# Fitting a nanobody to an acidic surface of PqqD

The target is coenzyme PQQ synthesis protein D (PqqD) from Intrasporangiaceae. Its binding site mixes nonpolar side chains with acidic residues and exposed backbone. The chemical problem is to cover the nonpolar surface without cutting polar groups off from water and leaving them with no partner.

Target sequence: MTVYRIPKGVAFVVPDGEPDPPGVVFLMHVPDGLPQVLQNSAAWIWLSAVEGEPDVADAVAHLVGRAKHEVAADVEVFLADLVGRGLLEEEPSVP

Starting nanobody (VHH) sequence: QVQLQESGGGLVQPGGSLRLSCAASGTVKLRFSNGWYRQAPGKERELVASINIIAKTKYAESVEGRFTISRDNVKNTLYLQMNSLKPEDTAMYYCRDRRTGSWGQGTQVTVSS

Computed backbone of the complex, before any changes:
């Protein structure tokens, strides 16, 4: 099980007026990075990961109203993309 | 300066209901990871209910099926609906925002005949 966290130097903002859960998150490498926007399932993937969900794909599947197997591959690819872009950081889970 | 303020506590008979509210200031936003905790005299503060940034809820076993956590991010307010109250639910109830580490001052709930 992979545990994620917000990397040092990454800030996030959820705009005012967003629903619960939010459908938009802005991310940025502080202090000099430009804001990057994640929307809909992309936002939910990142948010579930930084919340420490033990199974991000399952959490996202519930939010989009689909079975886990329908979304898991896309979620895993996007999580890897977020890590590669420095917007998410992996760490081993602690038993 | 208090950024979280609980209300709605009081004295209620067993089997009764109460609804707690926690109002947050504009610098604390109740749309991230939020929770209700309680502390009875001589006991450690314990988590009662939580709601995370994706609106997923969790409850202590002792309150599941009786209590419901919710929030209204427009009003910036966290709620705890407490039904079928028991004397064991008597405690000071606290609101928390995990992102900022903020706590409210607490509201007393007393369940007694």

Every structure and change in binding described here is computed rather than measured. Residues are numbered sequentially along each chain, not by an antibody scheme. Each design is made from, and compared with, the best so far, called the working design.

At the start, the binder's CDR1 loop lies against target F12 and V14. CDR2 meets target L47, S48, E51, E53 and L63, in and around helices, and joins the framework in contacting the acidic loop around target D20.

## CDR1 and CDR2 against the strand and helices

With N52Y, predicted affinity for the target drops sharply. In CDR2, binder N52 rests against target E51 and hydrogen-bonds to target E53. The tyrosine variant cannot be placed reliably on the target, so its contacts are unknown, although the ring may be too bulky for this spot. N52 stays.

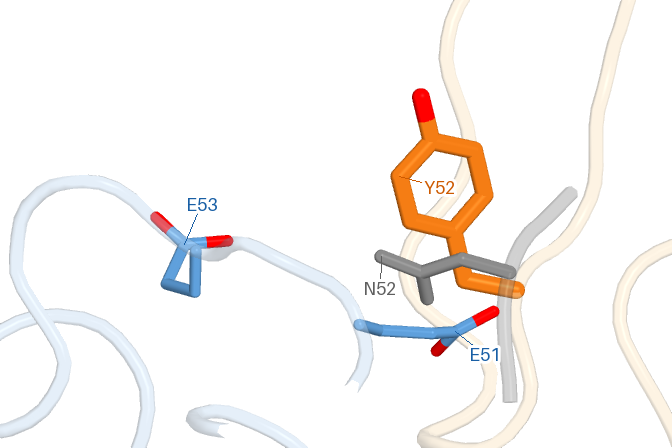
N52Y is shown beside target E51 and E53, with the old side chain in gray, the new one in orange and target residues in blue. The close-ups each come from a single predicted structure, whose polar contacts are dashed; the text goes by what most predictions agree on, which may be fewer bonds.

With F32Y in place, modelled binding rises. Binder F32 in CDR1 lies against target F12 and V14. Tyrosine preserves those contacts and adds a hydrogen bond to the V14 backbone, suggesting that a ring tipped with a hydroxyl suits nonpolar side chains flanked by exposed backbone. Hydrogen bonds also appear between the backbone of binder I53 and target E51, and between binder R99 in CDR3 and the backbone of target F12. F32Y enters the working design.

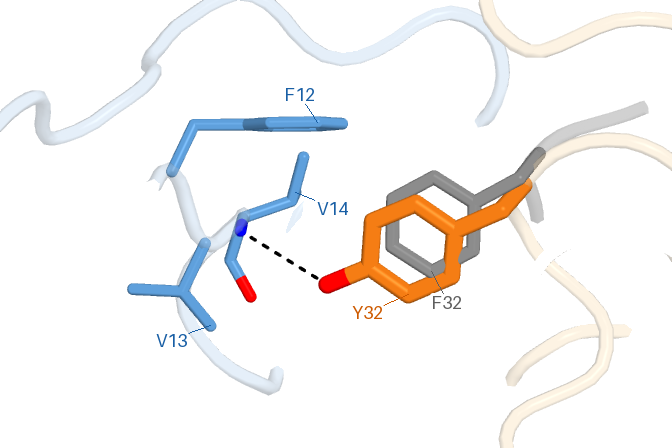
F32Y is shown with target F12, V13 and V14.

The predicted effect of S33N/I53M is that binding gets stronger. Binder S33 only grazes target E51, whereas the longer asparagine hydrogen-bonds to it. Binder M53 keeps isoleucine's contacts with target F12, L47 and E51, including the backbone hydrogen bond. The new bond may help, as may methionine's flexibility, but the contributions cannot be separated. Both edits are carried forward.

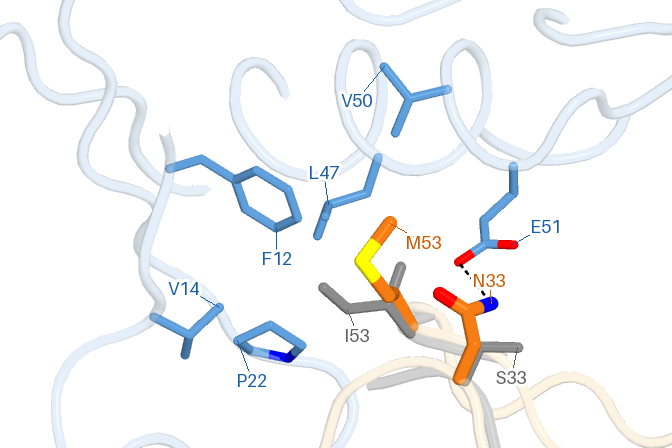
S33N/I53M is shown with target F12, V14, P22, L47, V50 and E51.

Judged against the working design, the predicted effect of Y32F is a reduction in binding. Without its hydroxyl, the binder's ring still meets target F12 but loses both its packing against target V14 and the hydrogen bond to that residue's backbone. This reversal supports the idea that the hydroxyl anchors the ring, and Y32 is kept.

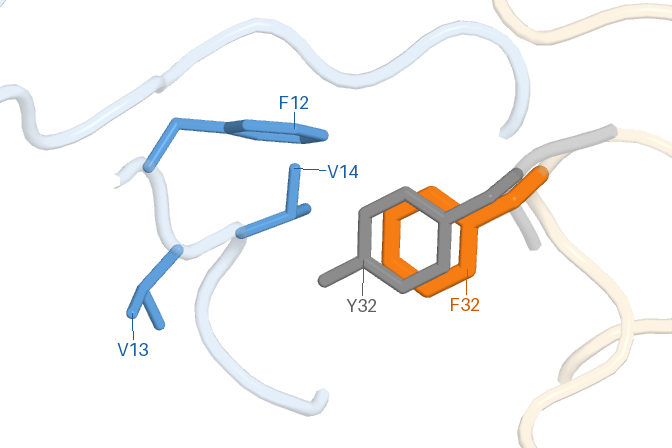
Y32F is shown with target F12, V13 and V14.

If M53I/K56R is made, affinity is expected to decrease. Binder I53 still contacts target F12, L47 and E51 and adds P22, but its backbone hydrogen bond to E51 disappears. Binder R56 preserves lysine's salt bridge with target E53, while binder A55 loses contact with target D20. These losses suggest a shift in CDR2 that either edit could cause. Neither is kept.

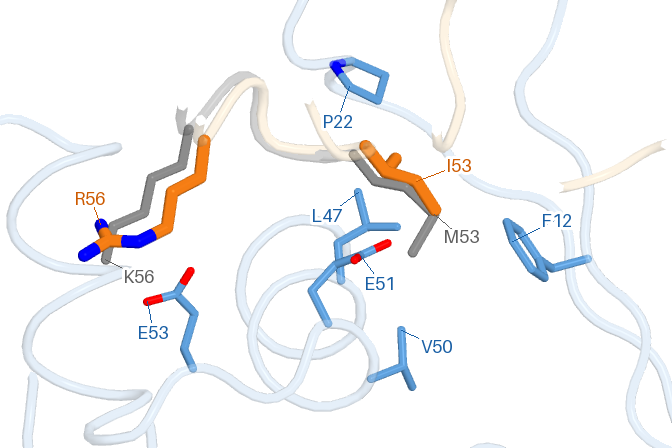
M53I/K56R is shown with target F12, P22, L47, V50, E51 and E53.

With Y32N in place, computed binding falls steeply. Binder N32 only brushes target F12 and has none of tyrosine's contacts with target V14. Binder R99 also loses its hydrogen bond to the F12 backbone, and a regained bond from binder N52 to target E53 does not compensate. A polar group apparently cannot do this job without the ring's reach and surface, so Y32 remains.

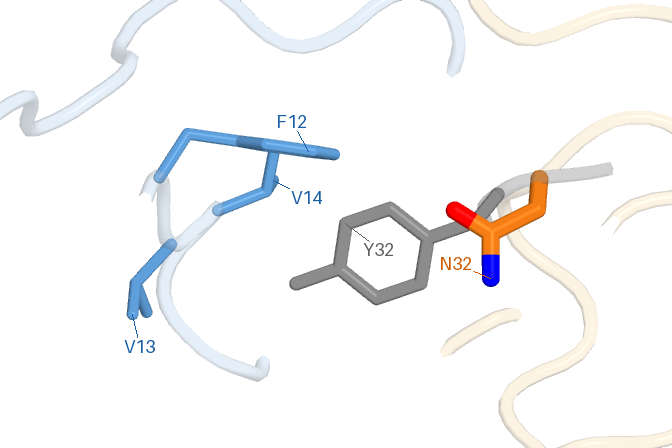
Y32N is shown with target F12, V13 and V14.

## The acidic loop and its surroundings

The expected effect of R31K/N33S is that binding gets neither stronger nor weaker. Binder R31 in CDR1 lies along target V14 and E18 and hydrogen-bonds to the backbone of E18 and P19. Lysine keeps the V14 contact, bonds to that residue's backbone instead, and forms a salt bridge with target D16. Meanwhile, binder S33 gives up the hydrogen bond to target E51. A gain and a loss may cancel, or both may matter little. The working design is unchanged.

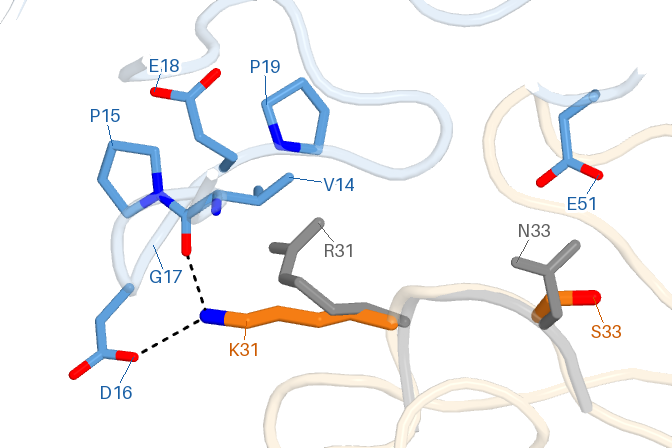
R31K/N33S is shown with target V14 through P19 and E51.

The computed effect of R31Q/I54L, relative to the working design, is an improvement in binding. Binder Q31 loses arginine's hydrogen bonds and only skims target V14 and E18. Binder L54 retains isoleucine's contacts with target L47 and S48 but drops those with target E53 and L63. The contacts do not explain the gain, and neither edit can be credited alone. Both join the working design.

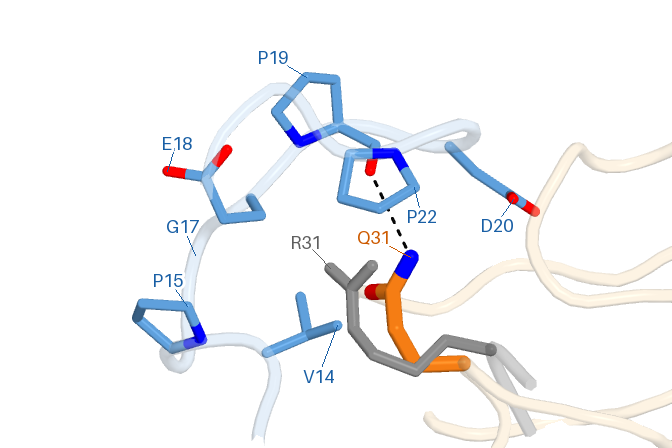
R31Q is shown with target V14, P15, G17 through D20, and P22.

## The strand backbone and the helical face

With Y32I/R99G, predicted affinity decreases greatly. Binder Y32 and R99 hydrogen-bond to the target backbone at V14 and F12, respectively. The variant yields no dependable model of the complex, but neither isoleucine nor glycine has a side chain that could supply those bonds. The edits are discarded.

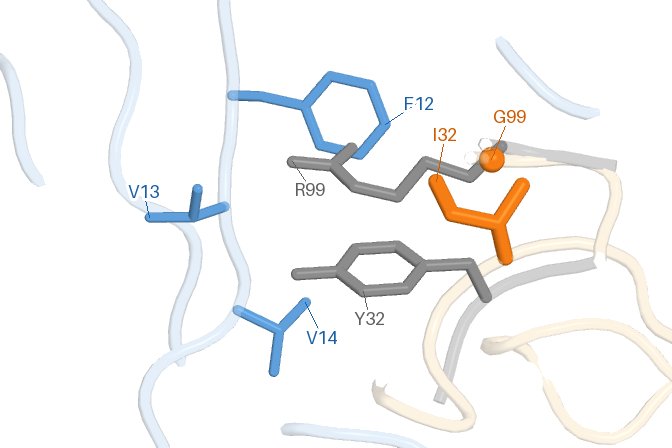
Y32I/R99G is laid onto the earlier design's pose beside target F12, V13 and V14.

With L54V/A55V in place, modelled binding falls. Binder V54 keeps contact with target L47 but trades S48 for L63. Binder V55 adds target P21 to alanine's contact with D20, so touching more residues is no guarantee of a better prediction. Valine branches close to the backbone, which may suit one or both positions poorly. L54 and A55 stay.

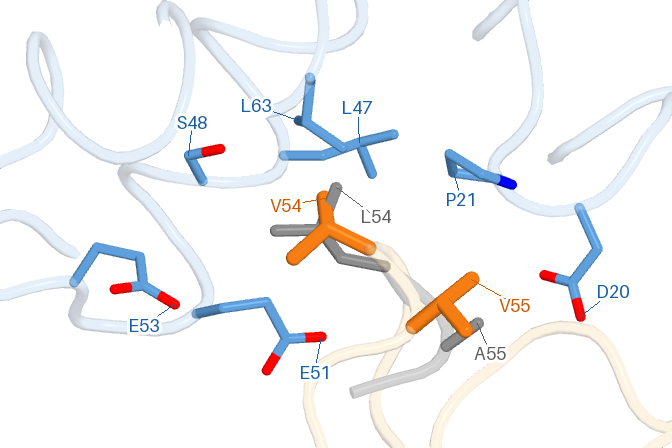
L54V/A55V is shown with target D20, P21, L47, S48, E51, E53 and L63.

The expected effect of Y32F/R99Y is much weaker binding. The edits remove the binder hydroxyl that reaches the backbone of target V14 and the arginine that bonds to the backbone of target F12. No trustworthy arrangement emerges for the variant. The loss is larger than for Y32F alone, hinting that R99 contributes, although that comparison involves an earlier working design. Neither edit is adopted.

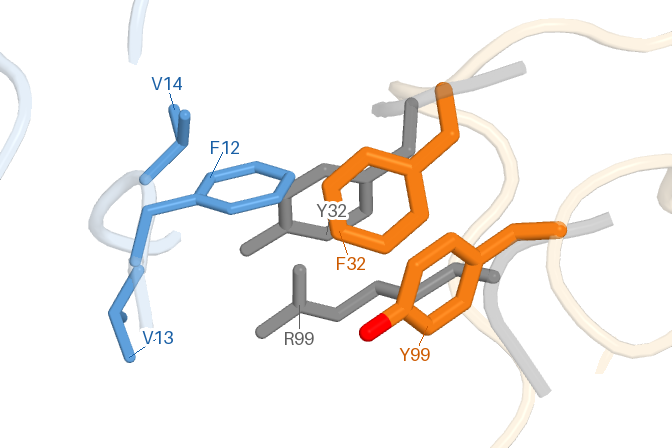
Y32F/R99Y is shown with target F12, V13 and V14.

Judged against the current working design, N52Y brings a large reduction in predicted binding. This time the contacts can be read. Binder Y52 rests against target E51, as asparagine does, but binder N33 loses its hydrogen bond to E51 and binder A55 leaves target D20. Binder L54 gains contact with target L63. The ring probably fits only by displacing its neighbours, and N52 is retained.

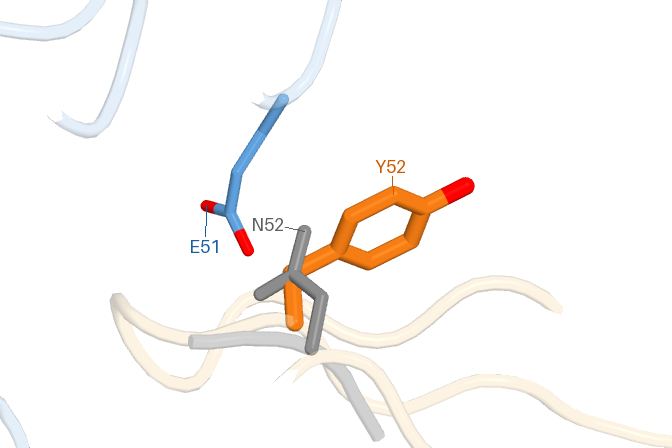
N52Y is shown beside target E51.

If Y32E/N33D is made, affinity is expected to decrease sharply. Binder E32 hardly reaches target F12 and loses the contacts with V14. Binder D33 replaces a hydrogen bond to target E51 with a nearby negative charge, which presumably repels it. New contacts form from binder K29 to the target V14 backbone, binder L54 to target E53, and binder R99 to target F12, but they do not rescue the design. It is set aside.

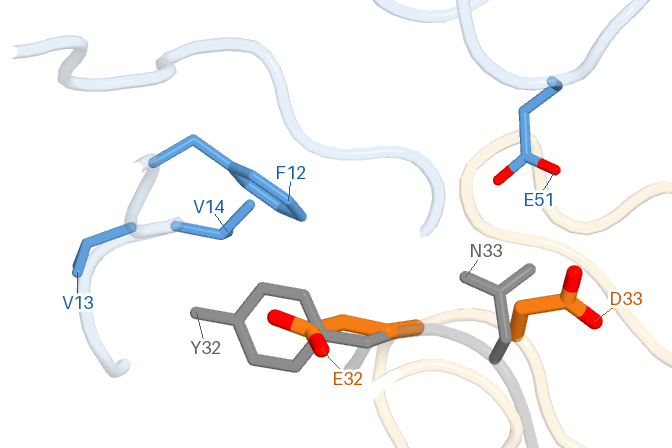
Y32E/N33D is shown with target F12, V13, V14 and E51.

With L54T/A55R in place, computed binding falls a long way. Binder L54 ordinarily covers target L47 and S48, while binder A55 sits against target D20. The variant's position is too uncertain to assign contacts. Arginine might seem a natural partner for D20, but it may lack room, or threonine may offer the helix too little nonpolar surface. Both edits are dropped.

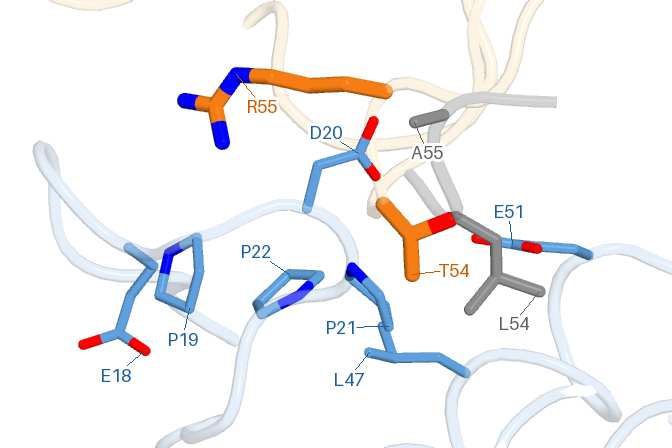
L54T/A55R is shown with target E18 through P22, L47 and E51.

The predicted effect of Y32N/R99E is far weaker binding. Both binder side chains that bond to the backbone of target F12 and V14 are replaced, and no reliable complex results. Y32N is already very costly alone in an earlier design, so the share due to R99E is unknown, though glutamate cannot donate hydrogen bonds as arginine does. Y32 and R99 remain.

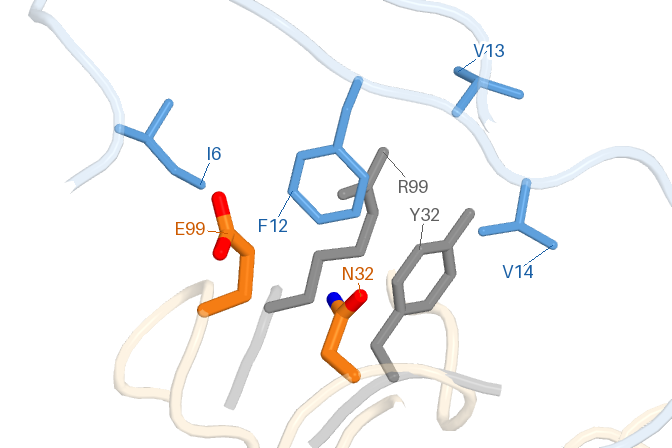
Y32N/R99E is shown with target I6, F12, V13 and V14.

## CDR2 between helix and loop

Compared with the working design, N52Q/L54G gives a large reduction in modelled binding. Binder N52 and L54 lie along the target helix, the former at E51 and the latter at L47 and S48. The new contacts cannot be established. Glutamine's extra length might crowd the site, as tyrosine seems to, while glycine removes a packing side chain and may loosen the loop. Neither edit is kept.

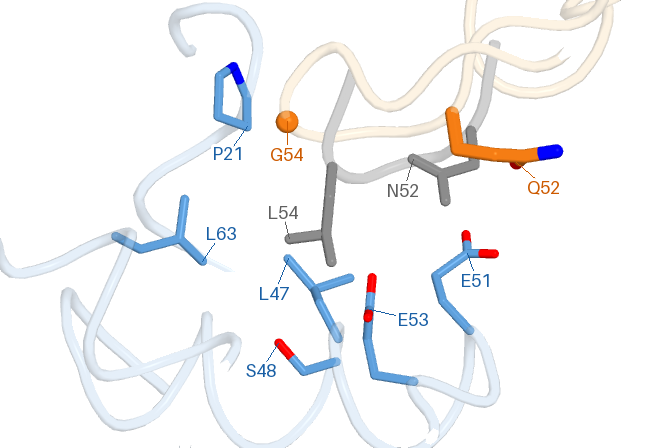
N52Q/L54G is laid onto the earlier design's pose beside target P21, L47, S48, E51, E53 and L63.

With A55N/K56S, affinity is predicted to decrease greatly. Binder A55 touches target D20, and binder K56 forms a salt bridge with target E53. The variant has no well-defined placement, but serine cannot supply that positive charge, and asparagine needs more space than alanine. Either could account for the loss, and the working design stands.

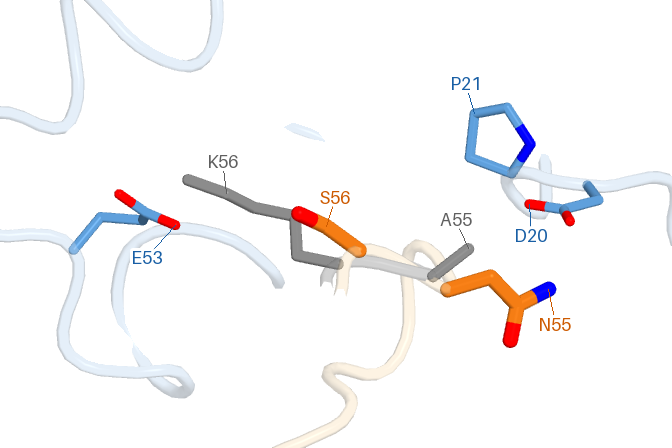
A55N/K56S is shown with target D20, P21 and E53.

With A55Y in place, predicted binding falls steeply. A large ring replaces the binder methyl group that sits against target D20, and the complex can no longer be modelled with confidence. This single edit isolates position 55 and suggests that room is limited there, consistent with the paired edits that introduce valine, arginine or asparagine. A55 stays.

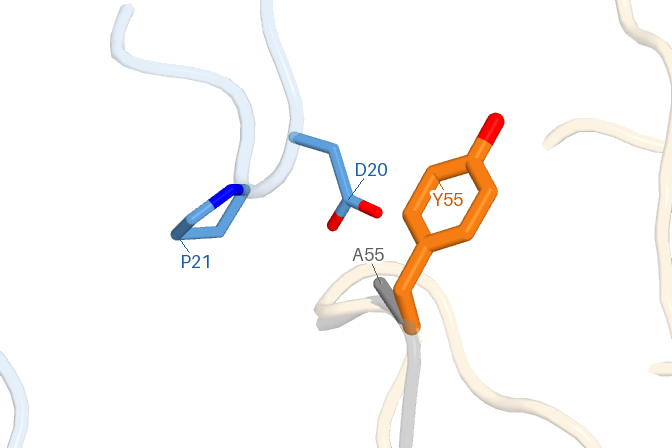
A55Y is shown with target D20 and P21.

## The whole interface

The best design overall carries R31Q/F32Y/S33N/I53M/I54L. It is predicted to bind far better than the starting nanobody, and its interface is modelled with confidence.

Final sequence: QVQLQESGGGLVQPGGSLRLSCAASGTVKLQYNNGWYRQAPGKERELVASINMLAKTKYAESVEGRFTISRDNVKNTLYLQMNSLKPEDTAMYYCRDRRTGSWGQGTQVTVSS

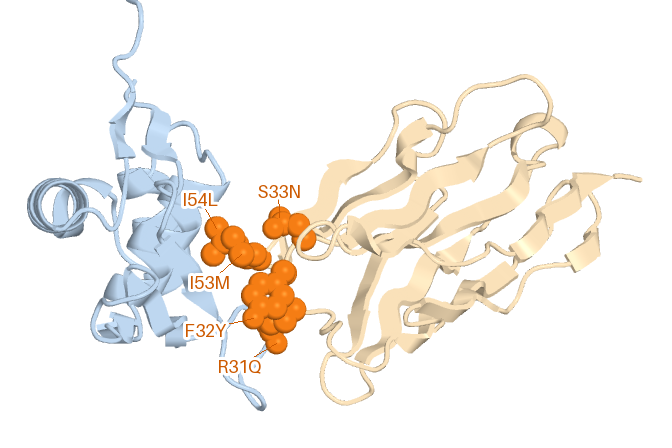
The final complex is shown with the target in pale blue, the binder in pale orange and the side chains that differ from the start as orange spheres.

The predictions favor a binder that covers this target's nonpolar side chains while hydrogen-bonding to the backbone beside them. The clearest preference is for tyrosine at binder position 32, with its ring against target F12 and V14 and its hydroxyl at the V14 backbone. Binder R99 supplies a neighbouring bond to the F12 backbone, though it is never edited alone.

Along the target helix, the favored combination is flexible, nonpolar methionine at binder position 53 and leucine at 54, with compact asparagines at 33 and 52 facing target E51. Binder K56 and framework R71 offer positive charges to target E53 and D20, respectively. Small binder A55 also fits against D20, and framework N73 bonds to the backbone of target E18. The preferences at binder positions 33, 53, 54 and 56 rest on paired edits, and the framework roles on modelled contacts alone.

The predictions argue against removing the ring or hydroxyl at binder position 32 and against adding bulk at 52 or 55. With less certainty about the individual edits, they also disfavor an acidic side chain beside target E51, a smaller residue at binder position 54, and the loss of the basic side chains at 56 and 99.